Student: A tyrosine on one of the target's strands lies where a strand and a helix of this 73-residue minibinder come together. The target is an NAD-dependent epimerase/dehydratase domain-containing protein from Actinomycetes, possibly just one domain of it.

Target: MVALRYHNVYGPGMPRDTPYSGVAAIFRSALEKGEPPRVFEDGGQMRDFVHVDDVAAANLAALACRDGFTAVNVCSGQPISILQVATALCDARGGAVAPVVTGQYRSGDVRHIVADPSRAARLLGFRAAVQPGDGLREFAFAPLR

Starting binder: MDVLVDADPDALFAAAGDRTRVLVLSDEDGQQGVPLDDLDPDNVRAIRDAIKNPYFRGLFEMIVEAMEKLPAQ

Predicted structure:
């Protein structure tokens, strides 16, 4: 059995306009309206973002895996701050709109989440191929769901 | 400064039961395990229809579409 924990998935076809959405889709929707992405806290909180093509490749590797019980993270292994995400999307779309850091908090949030990709590499031979900077630049114009 | 290293996926194992392959759809606020053993269209449709959270259902659809574009290896 292989259990795959996805981190923040983004890319073409990403869902938006749901009761709650991933932060990259929220930022992308704001930019489509000509509005600044609104960044909570100081924007320094770190997360892992994984491109959907890498998630798909990890799933296919897991479907081919026949050995034992294992659980792995599906992640880029390159933490990036939320402000860096917002800035990358703003810059890719021409830079006319800049992120706004609000200082607002969500109760109970952990400040940093660092994802370890090593078990997936060792057990599935899976490594993310899309770097967050490159993937977010493409995501700025990707068709969304 | 609080740091959470999310390097211990073994907790998902207890939630997955005896399934041979489990996809865990997760974000910062929650997670939902989805048993996906193959890409048979009827199985994929049944799984999609069972996901009640519209965000996770959209993620599942997005991921399956990406898998269908990759060559079988």
């Amino acid at each position: 059995m292989v259990a795959l924990r996805y981190h923040n998935v983004y890319g073409p076809g990403m869902p938006r306009d749901t009761p709650y959405s991933g932060v990259a889709a929220i930022f992308r929707s704001a930019l489509e309206k000509g509005e600044p992405p609104r960044v909570f806290e100081d924007g320094g909180q770190m997360r892992d973002f994984v491109h959907v093509d890498d998630v798909a490749a990890a799933n296919l590797a897991a479907l081919a895996c026949r050995d034992g019980f294992t659980a792995v993270n599906v992640c880029s292994g390159q933490p990036i701050s939320i402000l860096q995400v917002a800035t990358a999307l703003c810059d890719a779309r021409g830079g006319a709109v800049a992120p706004v850091v609000t200082g607002q908090y969500r109760s109970g949030d952990v400040r940093h989440i660092v994802a370890d990709p090593s078990r997936a590499a060792r057990l599935l031979g899976f490594r993310a191929a899309v770097q967050p900077g490159d993937g977010l630049r493409e995501f700025a114009f990707a068709p969304l769901r | 400064m609080d740091v959470l290293v999310d390097a211990d996926p073994d907790a998902l194992f207890a939630a997955a039961g005896d399934r041979t392959r489990v996809l865990v759809l997760s974000d910062e606020d929650g997670q939902q395990g989805v048993p996906l053993d193959d890409l048979d269209p009827d199985n994929v449709r049944a799984i999609r229809d069972a996901i009640k959270n519209p965000y996770f259902r959209g993620l599942f659809e997005m991921i399956v579409e990406a898998m269908e574009k990759l060559p079988a290896q």

How do the two fit together?

Tutor: That tyrosine, the target's Tyr6, touches binder Leu23, Leu25 and Ile63. The binder's first strand forms backbone hydrogen bonds with target Val2 and Leu4, while its third helix covers a largely nonpolar surface nearby. Every structure and binding effect we discuss is a computed prediction, not a measurement.

Student: Phe13, in the binder's first helix, rests against target Met1 and Phe69. What does Phe13→Tyr do?

Tutor: It is predicted to be harmless, with no gain, so the parent sequence, meaning the best design so far, stays the same. Tyrosine keeps both contacts, probably because it offers a similar ring. Elsewhere, binder Asp6 gains a hydrogen bond to target Asn73.

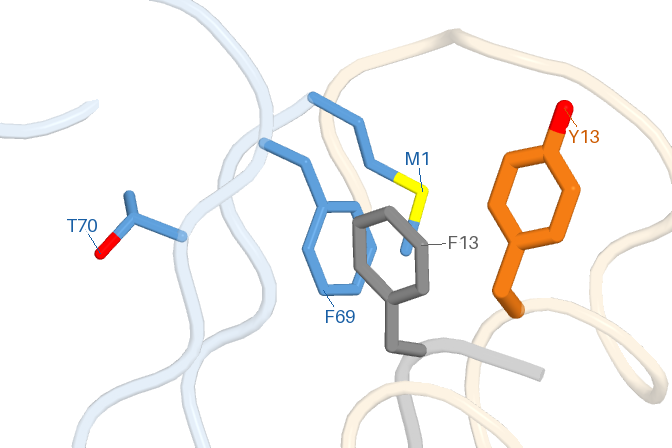
Phe13→Tyr, with the old side chain in gray, the new one in orange, and target Met1, Phe69 and Thr70 in blue. Each close-up shows one of several predicted models, with close polar atoms joined by dashes; the text goes by what most predictions agree on, which may be fewer bonds.

Student: Thr20, on the binder's first strand, shares a backbone hydrogen bond with target Val2. What about Thr20→Pro?

Tutor: The prediction is that it is harmless here, and it is not kept. The bond to Val2 survives. Proline has no amide hydrogen to donate, so this position presumably takes part through its carbonyl.

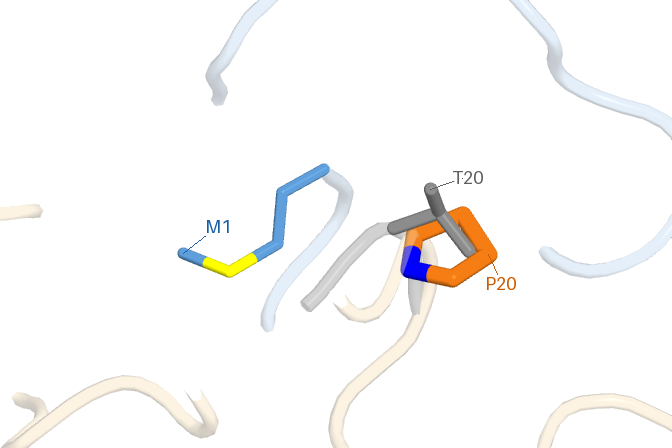
Thr20→Pro beside target Met1.

Student: Binder Asp29, in a loop, forms a salt bridge with target Arg106 but also sits near the negative charge of target Asp109. How does Asp29→Thr fare?

Tutor: This design comes out level with the parent sequence, so the substitution is predicted to be harmless and is left behind. Threonine touches target Tyr20 instead, and binder Leu4 loses its backbone bond to target Val114. Giving up an attraction and a repulsion together may roughly cancel.

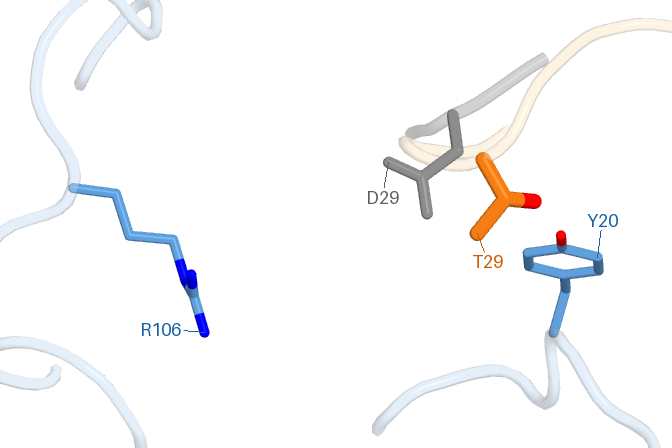
Asp29→Thr with target Tyr20 and Arg106.

Student: In the binder's third helix, Met67 lies across target Ala56, Asn59 and Leu60. What happens with Met67→Ile?

Tutor: That is predicted to be harmful, and methionine stays. Isoleucine keeps Ala56 and Asn59 but misses Leu60, and the bond between binder Leu4 and target Val114 is lost here too. A shorter, branched side chain probably cannot span the target's helix as methionine does.

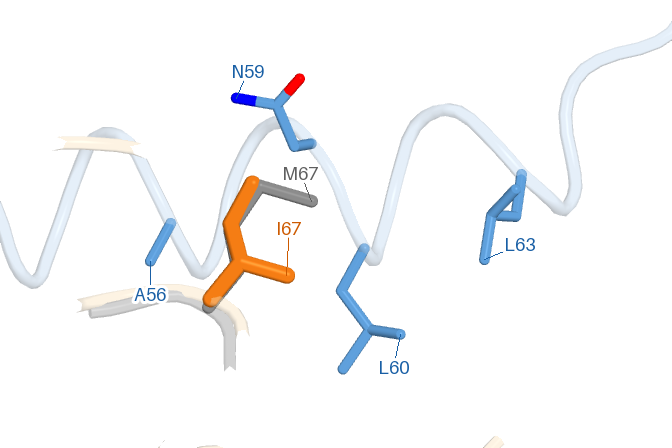
Met67→Ile with target Ala56, Asn59, Leu60 and Leu63.

Student: Arg21, on the binder's strand, hydrogen-bonds to the backbone of target Ala62, Leu63 and Cys65, leans on Leu63, and lies near target Arg66. What comes of Arg21→Ala?

Tutor: It is predicted to be very helpful, and this design becomes the parent sequence. Alanine keeps only the Leu63 contact. Binder Val22 now touches target Ala3, while binder Glu28 loses its salt bridge to target Arg47. Removing a bulky positive group near Arg66 may relieve repulsion and let the strands settle together, outweighing the lost hydrogen bonds.

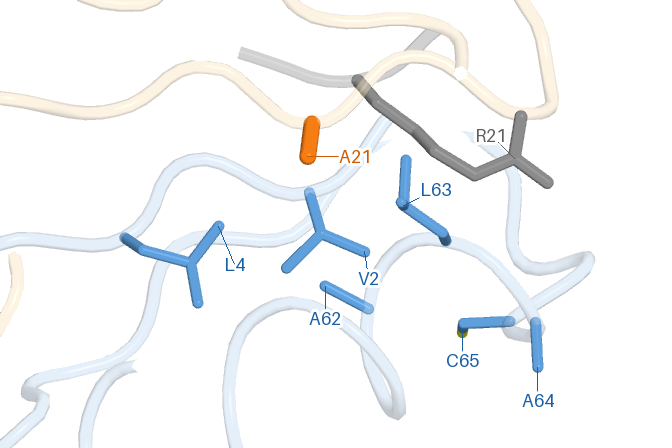
Arg21→Ala among target Val2, Leu4, Ala62, Leu63, Ala64 and Cys65.

Student: Binder Asp37, in a loop, only grazes target Leu63. And Asp37→Thr?

Tutor: This substitution is predicted to be helpful, so it joins Ala21 in the parent sequence. Threonine makes equally scant contact with Leu63. An uncharged residue might suit that nonpolar neighbor, but the contacts do not explain the gain.

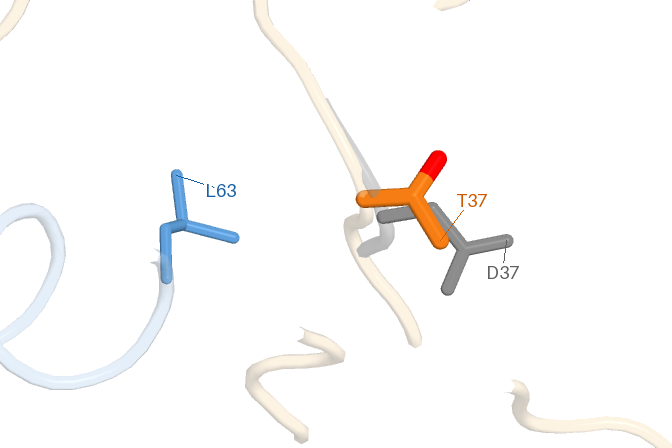
Asp37→Thr near target Leu63.

Student: In this parent sequence, binder Thr20 touches target Met1 as well as bonding to Val2. What does Thr20→Pro do now?

Tutor: Now it is predicted to be very harmful, and threonine stays. Proline makes no lasting contact with the target, binder Ala21 leaves target Leu63, and binder Arg19 is no longer near target Arg66. Since the starting binder tolerates proline, perhaps the two adopted substitutions seat the strand in a way that its rigid ring cannot follow.

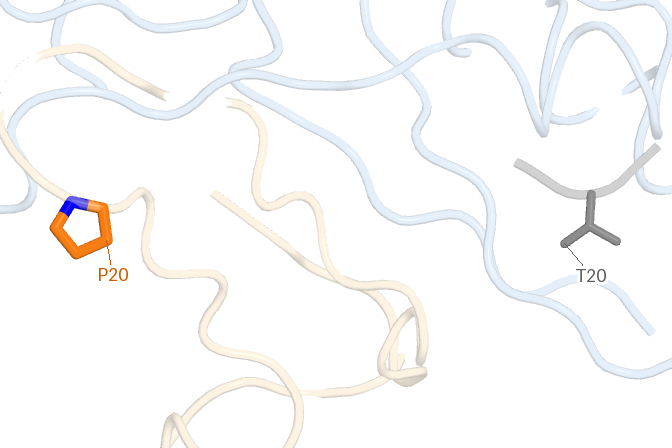
Thr20→Pro, with the old binder laid onto the new pose and no target residue close enough to draw.

Student: Farther along the binder's strand, Leu25 sits against target Tyr6. How about Leu25→Tyr?

Tutor: Very harmful, according to the prediction, so leucine remains. The new tyrosine finds no stable partner, and binder Asp27 and Glu28 both lose touch with target Tyr20. Binder Ala21 shifts from target Leu63 to Ala62, while binder Leu36 meets target Asn59 and Leu63. The larger ring probably does not fit beside Tyr6 and displaces the strand.

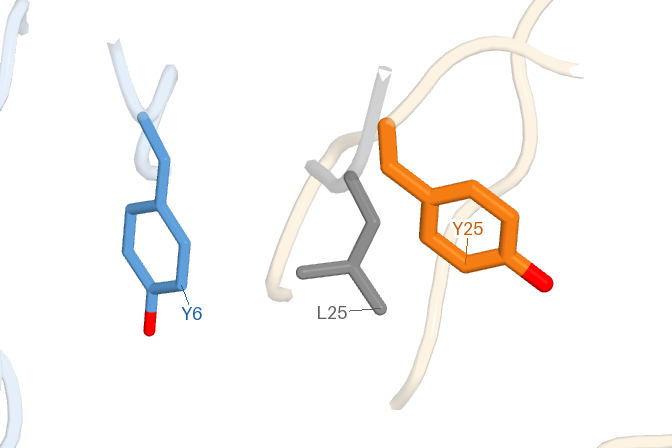
Leu25→Tyr with target Tyr6.

Student: Binder Asp29 has no consistent target contact in the current parent sequence. What is the effect of Asp29→His?

Tutor: Histidine is predicted to be harmful and is not adopted. It touches target Tyr20, while binder Glu28 loses its own contact with that ring, which may be a poor trade. Threonine reaches Tyr20 without a penalty, though in a different parent sequence, so that contact alone is unlikely to be the problem.

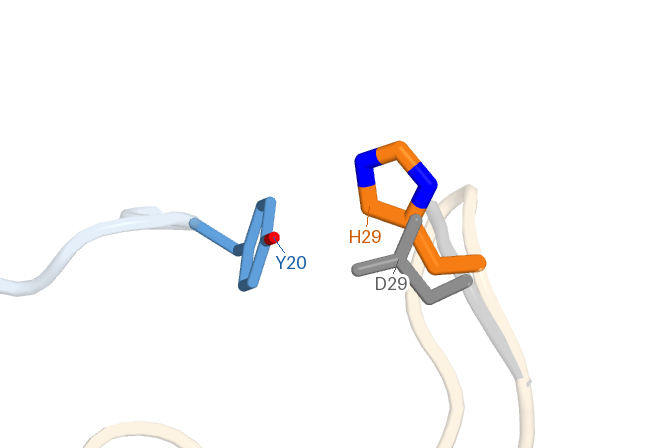
Asp29→His with target Tyr20.

Student: Ala11, in the binder's first helix, has no regular partner on the target. What does Ala11→Glu give?

Tutor: A substitution predicted to be harmful, so alanine stays. Glutamate has no such partner either, and the contacts leave the result unexplained.

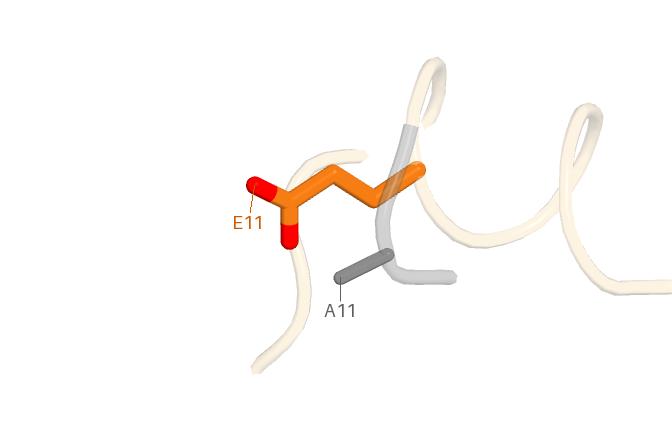
Ala11→Glu, with no target residue near enough to show.

Student: Binder Phe13 still rests on target Met1 and Phe69. What about Phe13→Asn?

Tutor: It is predicted to be harmless, and the parent sequence is unchanged. Asparagine loses both contacts, while binder Arg19 picks up one with target Leu63. That may compensate, or the ring's contacts may simply be dispensable.

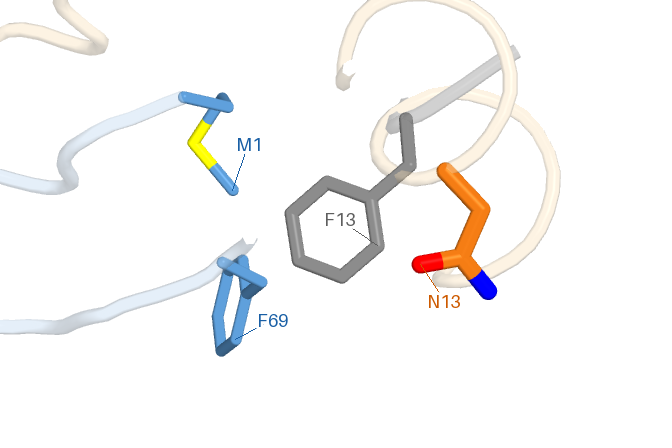
Phe13→Asn with target Met1 and Phe69.

Student: Glu61, in the binder's third helix, makes a salt bridge with target Arg145. How does the design with Glu61→Tyr compare?

Tutor: The change is predicted to be harmful, and glutamate is retained. Tyrosine lies against Arg145, but a neutral ring probably cannot replace the attraction between opposite charges.

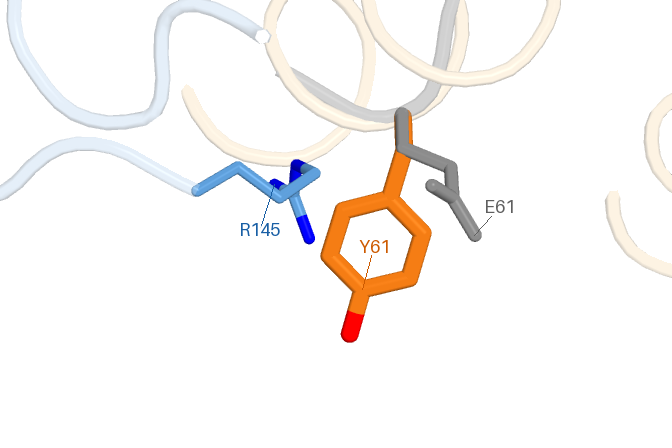
Glu61→Tyr beside target Arg145.

Student: Val22, on the binder's strand, touches target Met1 and Ala3 and forms backbone bonds with target Val2 and Leu4. What follows from Val22→Lys?

Tutor: Lysine is predicted to be very harmful, so valine stays. The binder can no longer be placed reliably on the target, leaving no new contacts to describe. Valine favors strands and suits nonpolar neighbors, so a long, charged side chain plausibly upsets both pairing and packing.

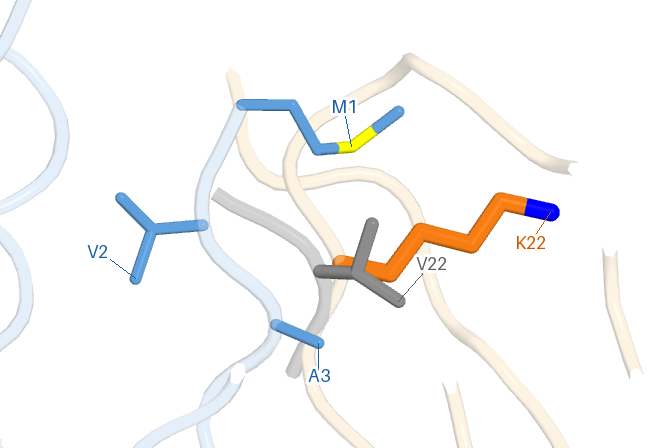
Val22→Lys with target Met1, Val2 and Ala3.

Student: Where the binder's Phe13 meets target Met1 and Phe69, what does Phe13→Leu do?

Tutor: That one is predicted to be harmful and is set aside. Leucine keeps Phe69 but loses Met1, and binder Glu28 comes near the like charge of target Asp109. The repulsion may contribute. Lost packing alone is a weak explanation, because asparagine loses more without a penalty.

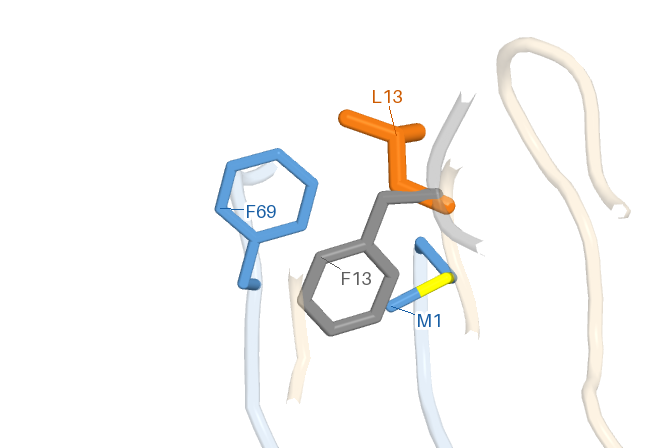
Phe13→Leu with target Met1 and Phe69.

Student: And Phe13→Met, replacing the ring that touches those same two target residues?

Tutor: Methionine is also predicted to be harmful, so the parent sequence stands. It keeps both contacts. Binder Leu12 gains a contact with target Met1, and binder Asp29 hydrogen-bonds to target Tyr20 as binder Asp27 leaves it. None of this clearly accounts for the outcome.

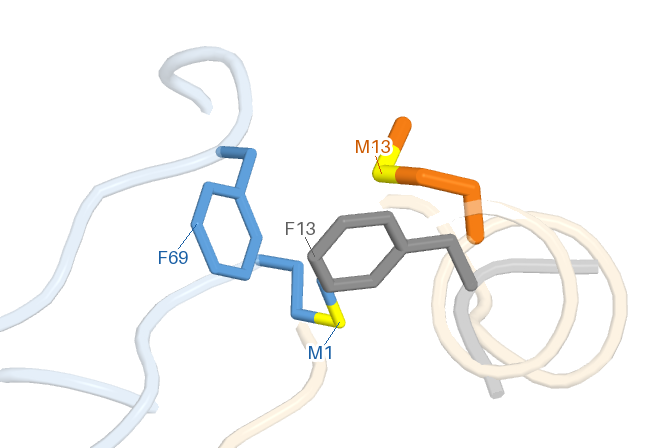
Phe13→Met with target Met1 and Phe69.

Student: What about Phe13→Val, again starting from the ring against target Met1 and Phe69?

Tutor: It is predicted to be harmful, and phenylalanine remains. Valine holds neither contact, but the same is true of asparagine. Its branching near the backbone might suit the binder's helix poorly, though the contacts cannot settle that.

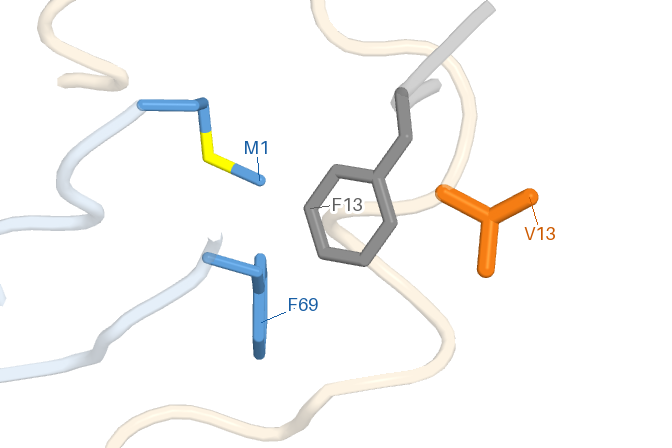
Phe13→Val with target Met1 and Phe69.

Student: Which design is best overall?

Tutor: The one carrying Arg21→Ala and Asp37→Thr. It is predicted to bind far better than the starting binder, and its interface is modelled with confidence. The starting contacts made by binder residues ahead of Phe13 no longer feature in it.

Final binder: MDVLVDADPDALFAAAGDRTAVLVLSDEDGQQGVPLTDLDPDNVRAIRDAIKNPYFRGLFEMIVEAMEKLPAQ

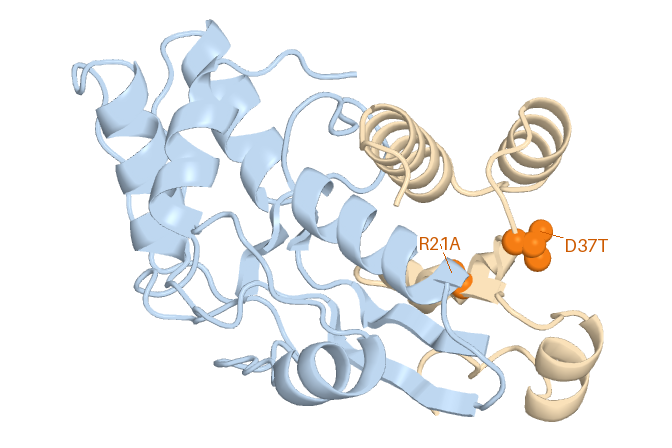
The whole final complex, with the target in pale blue, the binder in pale orange, and the substituted side chains Ala21 and Thr37 as orange spheres.

Student: So what does this target want from a binder?

Tutor: The predictions favor a strand that pairs with target Val2 and Leu4 through binder Thr20, Val22 and Val24. Along it, they prefer small, uncharged Ala21 against target Leu63, nonpolar Val22 against target Met1 and Ala3, and Leu25 against target Tyr6. They also favor threonine over aspartate at binder position 37, for unclear reasons.

On the binder's third helix, they favor the long, flexible Met67 reaching target Leu60 and the acidic Glu61 facing target Arg145. Binder Tyr55, Leu59, Met62, Ile63, Ala66 and nearby Leu70 add packing, and Glu65 adds a salt bridge, though no substitution tests them. Binder position 13 follows no simple rule: tyrosine and asparagine each match phenylalanine in their respective parent sequences, while leucine, methionine and valine fall short.

The predictions argue against histidine at binder position 29 and glutamate at 11. They argue most strongly against disturbing the binder's strand with arginine at 21, lysine at 22, tyrosine at 25 or, once Ala21 and Thr37 are present, proline at 20.